Researcher: This site mixes oily patches, charged side chains and exposed strand edges, so a binder has to cover the nonpolar surface while giving the polar groups partners. The target is an alcohol dehydrogenase-like C-terminal domain-containing protein from Agaricales, possibly just one domain of it.

Target sequence: MLIQMGVRYCDTCFYCRRGQYLLCENFESLGVTKAGGFAEYVAIQSKKVYKIHNLSDEEATLVEPASCAIHGLDKLNPPVGFEALIFGAGPTAQLLKLNGASKVVIAANKGIKMQIARNLEAGDEYVELDRENPAPQWAKLKEENKYGFDVVIEATGSEQVANDAINFVRRGGSLMIYGVYANSDRVHWSPAKIFGDEIKIIGSFAQTHCFPRAVAYLDSGKIKVKGMVTDVFSIKEFDKALEKMKSKTACKVALKP

Starting minibinder, 63 residues: SEIFDVGNYRVEIDDDGILTIYDKETGEVVIPKITDEEFANFSVRVFVSNDELLILISLSERS

Predicted structure:
Amino acid sequence: MLIQMGVRYCDTCFYCRRGQYLLCENFESLGVTKAGGFAEYVAIQSKKVYKIHNLSDEEATLVEPASCAIHGLDKLNPPVGFEALIFGAGPTAQLLKLNGASKVVIAANKGIKMQIARNLEAGDEYVELDRENPAPQWAKLKEENKYGFDVVIEATGSEQVANDAINFVRRGGSLMIYGVYANSDRVHWSPAKIFGDEIKIIGSFAQTHCFPRAVAYLDSGKIKVKGMVTDVFSIKEFDKALEKMKSKTACKVALKP
Amino acid sequence: SEIFDVGNYRVEIDDDGILTIYDKETGEVVIPKITDEEFANFSVRVFVSNDELLILISLSERS
């Protein structure tokens, strides 16, 4: 039985009364998903239960992040043939091509996440950022993409990356803030640039009603997940699981009782 | 913050979304709160599969 991750809202506040449930003043996020229970829950509440046939329980955990990426794409609503730059190597990159992108550049720190993105062919070009010296890579990316991108997505949640990302937005293009930031994070963007280039700056938060499409993409194999979850540990083996992650040979590992 | 139980375990999620998991009977911490350095590199998320816990450790999007 899959219990969709609880976005709880009060139905009484200003935003709920306007149908803007994701912006509820009393918003709560509950992290409970039961991948193996889909068929049973369909018999009880069919609209909240989704069949999964081709994914392990661990792979089915990717339905939720994929649903958030679909929500982000709905807010962007890009025209077919758009060119995109994404900072981050997650399911969102695969969705760009599936939603009509003609060019996808993935920029992410070098490591296992980027290796998986390459193996899955999530993008067309890849920029493996050197965390200690990214400036030459930024300059090269700018030089090779003189007119920027129609869509730039910041999915890392890095204040510094978000600050610089606007410089890759094509005139008339969009910058999406998708990553999770600390409340204290700040960026410096020129109002003159935003005004003069008619740049759209769009936030994307969580998702609503995107699970059916996320399940369809994942269960059909259109969003590829092979190799993303490499190990399953006992819940009592947290230290071993964390050491596996620190070895930089795994992108995701799971723990079960 | 959020608190819920699955089987013999209690899940607590703080206001920043960082979880801690305890054995309810013994009080033993099975999944400790990750450090700020670990949070920069990893996320820890809780799921329920077949009425049992499933925990996923992922490379952070900020890495």

How does it sit?

Modeller: The structures and outcomes here are all computed, so each effect on binding is a plausible guess that no measurement backs. The binder's last strand pairs with the target's through backbone hydrogen bonds, from binder I55, I57 and L59 to target L255, V253 and C251. Nonpolar binder side chains cover target I235, F238, L242 and M245.

Researcher: What does I55V do?

Modeller: It is predicted to improve binding. Like isoleucine, valine lies against target I235 and L255 and hydrogen-bonds to the L255 backbone. Both branch at the beta carbon, which suits a strand. The smaller one may fit more easily, though these unchanged contacts don't explain the gain. This variant becomes the current lead.

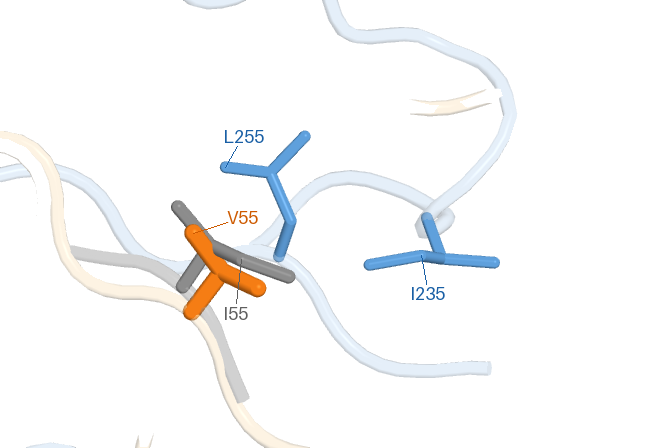
Binder change I55V beside target I235 and L255, with the old side chain gray, the new one orange and target residues blue. The close-ups each come from a single predicted structure, whose polar contacts are dashed; the description keeps to bonds found in a majority of the models.

Researcher: And adding V46P and L54I?

Modeller: Together they are predicted to improve binding, and both are carried forward. Proline, lacking an amide hydrogen, gives up valine's backbone bond to target V42 but nestles against target L30 and I44. Binder I54 stays beside target D57 and K256 while leaving T61. Added nonpolar contact may be the benefit, but I can't credit either change alone.

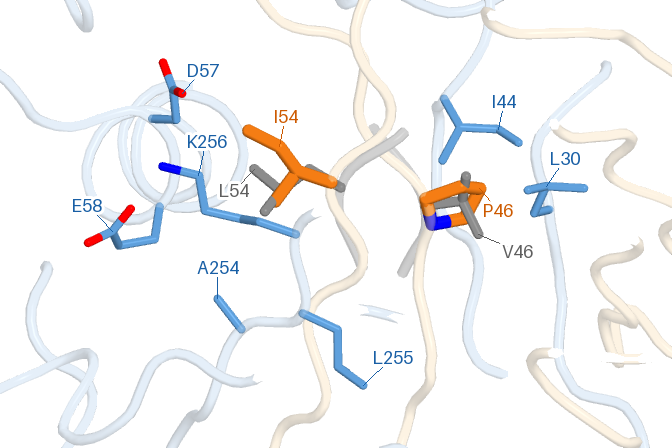
Binder changes L54I and V46P with target L30, I44, D57 and K256.

Researcher: What about F42Y?

Modeller: The extra hydroxyl is predicted to impair binding. Phenylalanine rests on target L242, M245 and K246, whereas tyrosine loses K246 and the binder moves. Presumably a polar tip is awkward on this largely oily helix face. F42 stays.

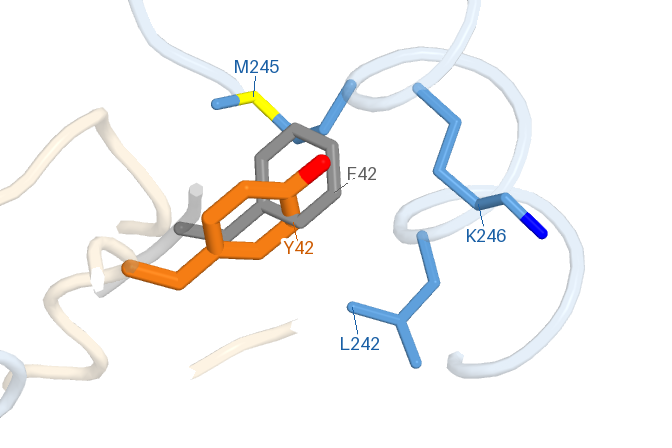
Binder change F42Y with target L242, M245 and K246.

Researcher: Suppose we make S58Q and E61Y.

Modeller: That pair is predicted to impair binding. Glutamine keeps serine's hydrogen bond to target K252 and also leans on that lysine. Tyrosine reaches target F38 and V180, where glutamate made only glancing contacts. Elsewhere, binder I31 loses target I235, but the contacts give no clear cause. Neither change is kept.

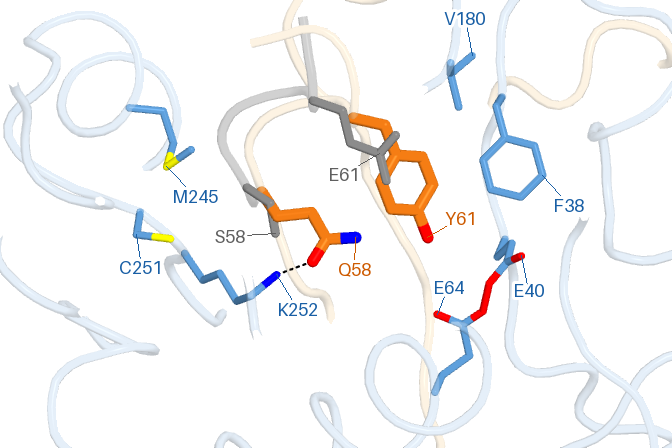
Binder changes E61Y and S58Q with target F38, V180 and K252.

Researcher: How do I31T, I34F, D36Y and R62K fare together?

Modeller: They are predicted to impair binding severely and are dropped. Threonine keeps target F238 but loses I235, while F34 adds target L242 to its F238 contact. Binder position 36 has no lasting partner either way. Lysine loses arginine's hydrogen bond to the target G157 backbone, and the binder repositions. Less cover on I235 or that missing bond could be responsible.

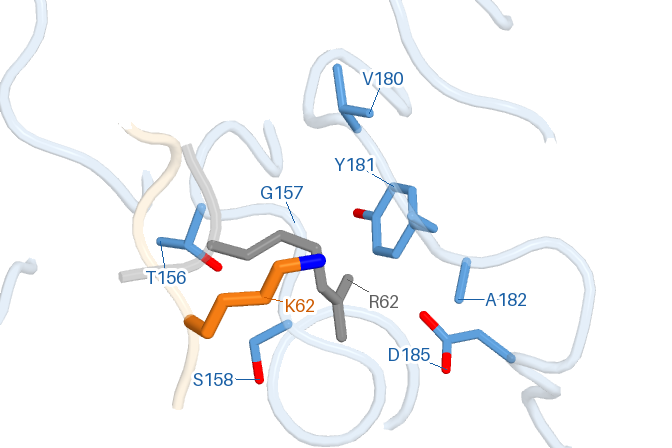
Binder change R62K with target T156, G157, S158 and V180.

Researcher: And S63E, at the binder's end?

Modeller: Predicted binding is essentially unchanged. Serine only grazes target K113, while glutamate forms a salt bridge with target K252, bonds to the T92 backbone and touches P65 and P91. Fixing a mobile end in place may cost as much as these contacts repay. The current lead stands.

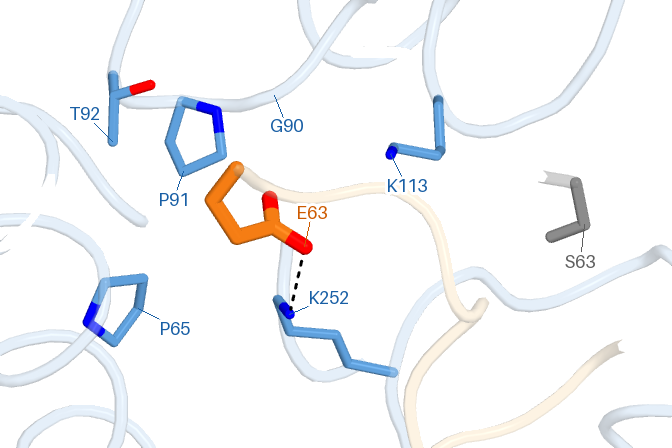
Binder change S63E with target P65, P91, T92 and K252, the old binder overlaid on the new pose.

Researcher: What happens with F47Q?

Modeller: This single change is predicted to impair binding drastically. The phenylalanine ring lies against target M5 and T61, and with glutamine the binder has no reliable placement. I infer that a flexible amide cannot replace the flat surface of a ring here. F47 is retained.

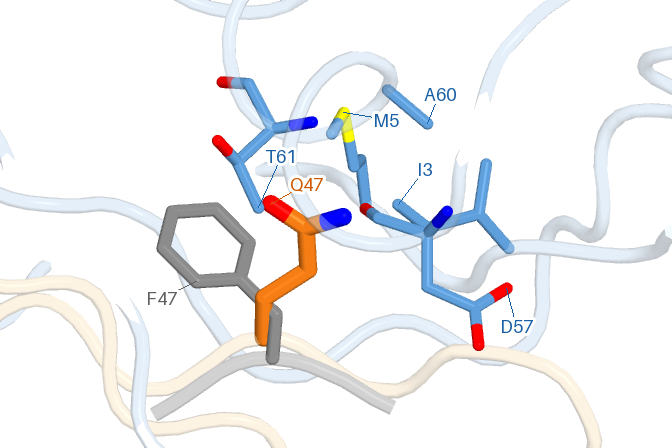
Binder change F47Q with target M5 and T61, the variant overlaid on the earlier design's pose.

Researcher: What of G17D with V48A?

Modeller: They are predicted to impair binding greatly, leaving the binder's position uncertain. In the current lead, G17 just brushes target G31, and V48 contacts target Q4 and pairs with its backbone. Alanine favors strands less than valine does, and aspartate may crowd a spot suited to glycine. Either could matter, and both are discarded.

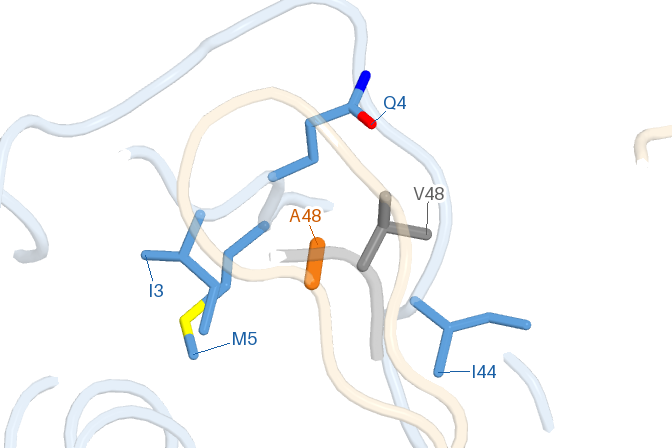
Binder change V48A with target I3, Q4, M5 and I44, the variant overlaid on the earlier design's pose.

Researcher: And shortening two side chains, with E38D and I57A?

Modeller: This variant is predicted to impair binding sharply, and no dependable complex emerges. Binder E38 normally forms a salt bridge with target K246, while I57 sits among target F238, A241, M245, V253 and L255. Aspartate may fall short of the lysine, and alanine probably leaves a hollow. The current lead keeps both originals.

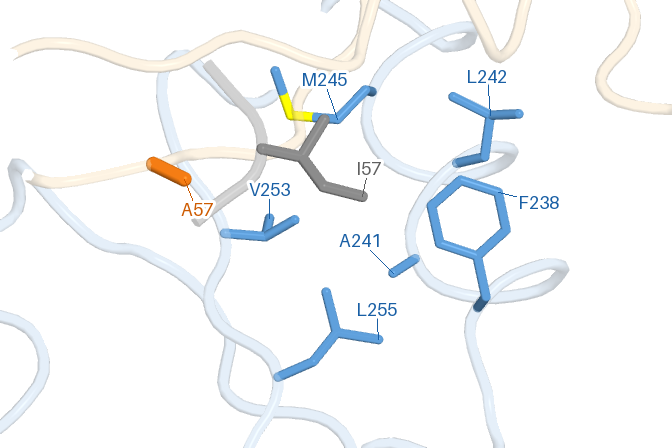
Binder change I57A with target F238, A241, M245, V253 and L255, the variant overlaid on the earlier design's pose.

Researcher: How does I54F compare?

Modeller: It is predicted to impair binding, so isoleucine stays. The ring keeps target D57 and K256 and adds P257, but binder Y9 loses P257 and binder I31 loses target I235. The bulkier side chain may gain its contact at other residues' expense.

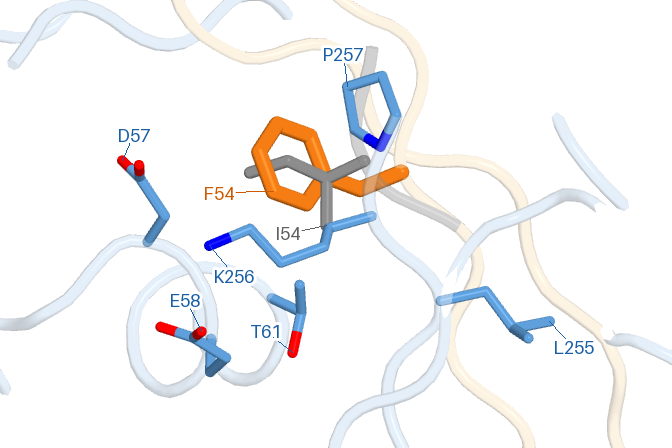
Binder change I54F with target D57, K256 and P257.

Researcher: What about N50K and I57Y?

Modeller: Those are predicted to impair binding heavily and are set aside. The binder can't be placed with any certainty. In the current lead, N50 touches target M1 and hydrogen-bonds to the L2 backbone, which a long lysine may disrupt. Tyrosine would bring bulk and a hydroxyl into the oily pocket that binder I57 fills. Their effects can't be separated.

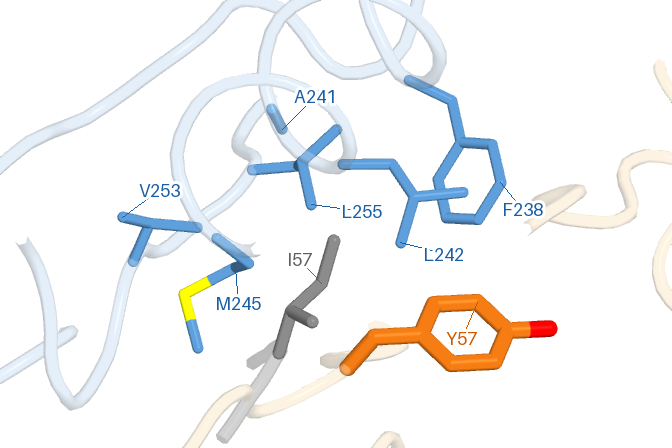
Binder change I57Y with target F238, A241, M245, V253 and L255, the variant overlaid on the earlier design's pose.

Researcher: And F39W with L56G?

Modeller: The combination is predicted to impair binding by a wide margin, and is not kept. Tryptophan trades phenylalanine's contact with target V32 for T33. Glycine loses leucine's hold on target K252 and A254 and only skims V253. It may also loosen the binder's pairing strand, though tryptophan could share the blame.

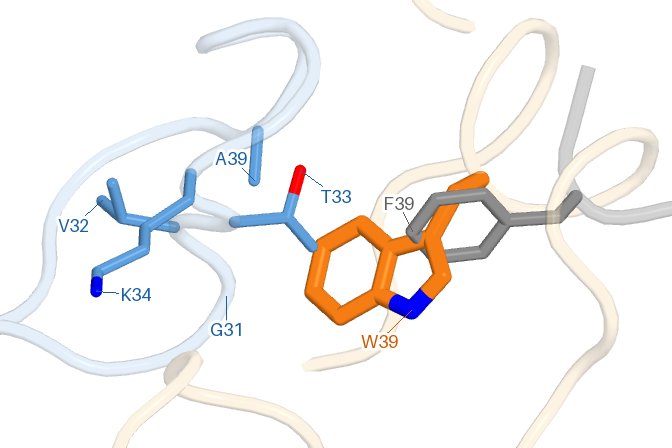
Binder change F39W with target V32 and T33.

Researcher: What do F39R, S49V, L59D and E61N do together?

Modeller: They are predicted to improve binding, and all four enter the current lead. R39 gives up target V32 and finds no stable partner. V49 loses serine's hydrogen bond to target D57 but sits against D57 and A60. D59 sheds leucine's contacts with target M245 and C251, backbone bond included, and forms a salt bridge with target K113. N61 settles against target T156, which glutamate only grazed.

The binder also moves, and its V48 now pairs with target I3. The new charge pair and the adjusted fit are plausible contributors, but no change is tested alone.

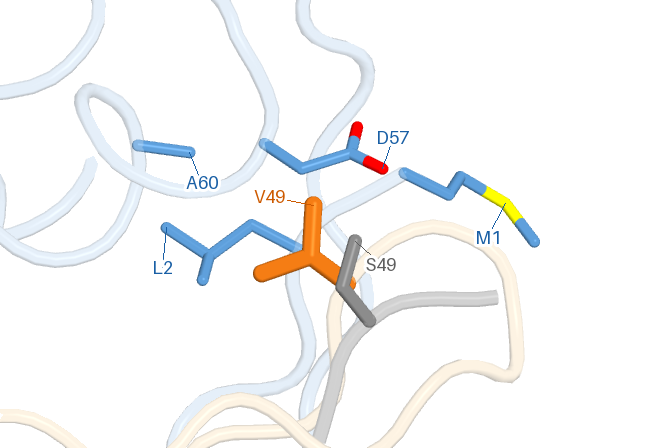
Binder change S49V with target M1, L2, D57 and A60.

Researcher: From there, what about E2M and R45K?

Modeller: Predicted binding stays about level, so the current lead is unchanged. Methionine touches target E28, where glutamate had no regular partner. Lysine preserves arginine's salt bridge with target E64, suggesting that either positive side chain can serve.

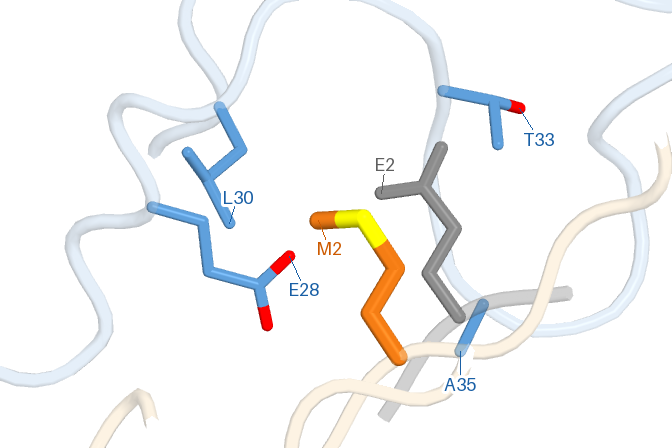
Binder change E2M with target E28, L30 and T33.

Researcher: And I34V, R39A, E52P and R62E?

Modeller: That set is predicted to impair binding and is left behind. Valine still meets target F238, and A39 hardly reaches target T33. Proline removes a negative charge near target D57 and touches P257. E62 swaps arginine's contact with target V180 for a salt bridge with K252. Those charge changes look favorable, so the contacts don't explain the loss. Proline might distort the binder's strand.

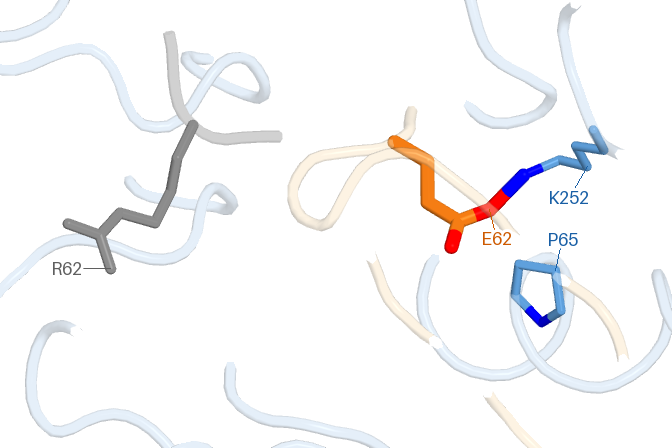
Binder change R62E with target P65 and K252, the old binder overlaid on the new pose.

Researcher: What comes of F42L, E52Q, I57T and N61K?

Modeller: Collectively they are predicted to impair binding, and none is adopted. L42 keeps target M245 but loses L242 and K246. T57 hydrogen-bonds to the target V253 backbone but loses isoleucine's nonpolar contacts. Q52 removes the repulsion with target D57, and K61 moves from target T156 to G157 and the V180 backbone. The lost hydrophobic contact probably outweighs these polar gains.

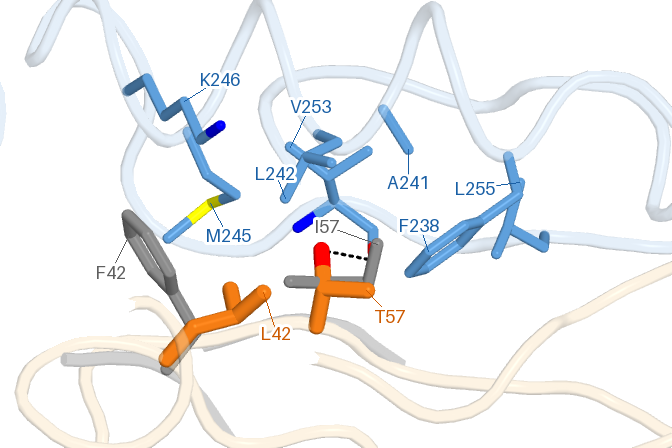
Binder changes I57T and F42L with target F238, L242, M245, K246 and V253.

Researcher: And F47H?

Modeller: It makes little difference to predicted binding, so F47 remains. Histidine keeps target T61 and loses the contact with E64. Since glutamine fared so poorly in an earlier design, ring shape may matter more here than strict hydrophobicity.

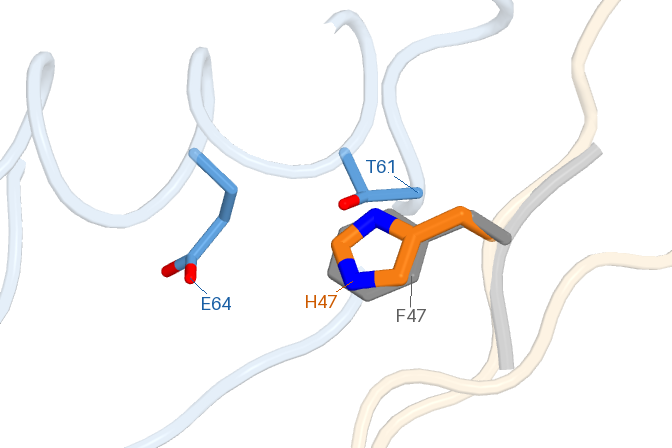
Binder change F47H with target T61 and E64.

Researcher: Which design is best overall?

Modeller: The one carrying F39R, V46P, S49V, L54I, I55V, L59D and E61N. It is predicted to improve binding greatly over the start, and its interface is modelled with confidence.

Final sequence: SEIFDVGNYRVEIDDDGILTIYDKETGEVVIPKITDEERANFSVRPFVVNDELIVLISDSNRS

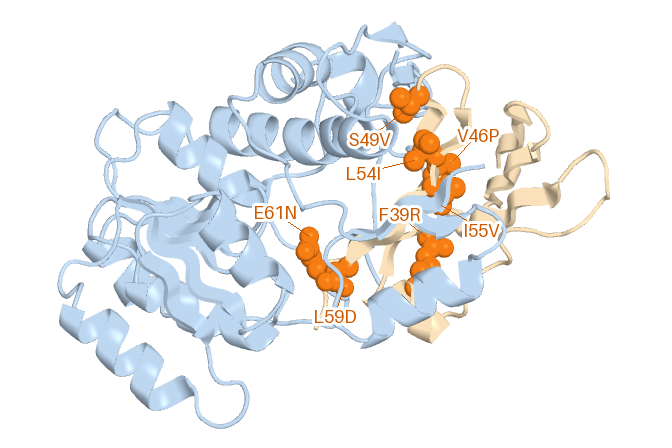
The whole final complex, with the target pale blue, the binder pale orange and side chains that differ from the start as orange spheres.

Researcher: So what does this target want from a binder?

Modeller: The predictions favor a strand that pairs with target V253 and L255, with valine at binder position 55, isoleucine at 57 and a side chain such as leucine at 56. Around it, they favor nonpolar cover for target I235, F238, L242 and M245, supplied by binder residues including I31, I34 and F42. A second stretch runs from binder P46 to N50, with a ring at 47 against target T61 and backbone bonds to target I3 and M1.

The favored design also matches charges, with binder E38 facing target K246, D59 facing K113, and arginine at 45 facing E64, where lysine also seems tolerated.

The clearest things to avoid are glutamine at binder position 47, tyrosine at 42 and phenylalanine at 54. Shrinking, enlarging or adding polarity at 57, and glycine at 56, also look unfavorable, although each comes with other changes. Extra contacts near the binder's tail do not by themselves promise better predicted binding.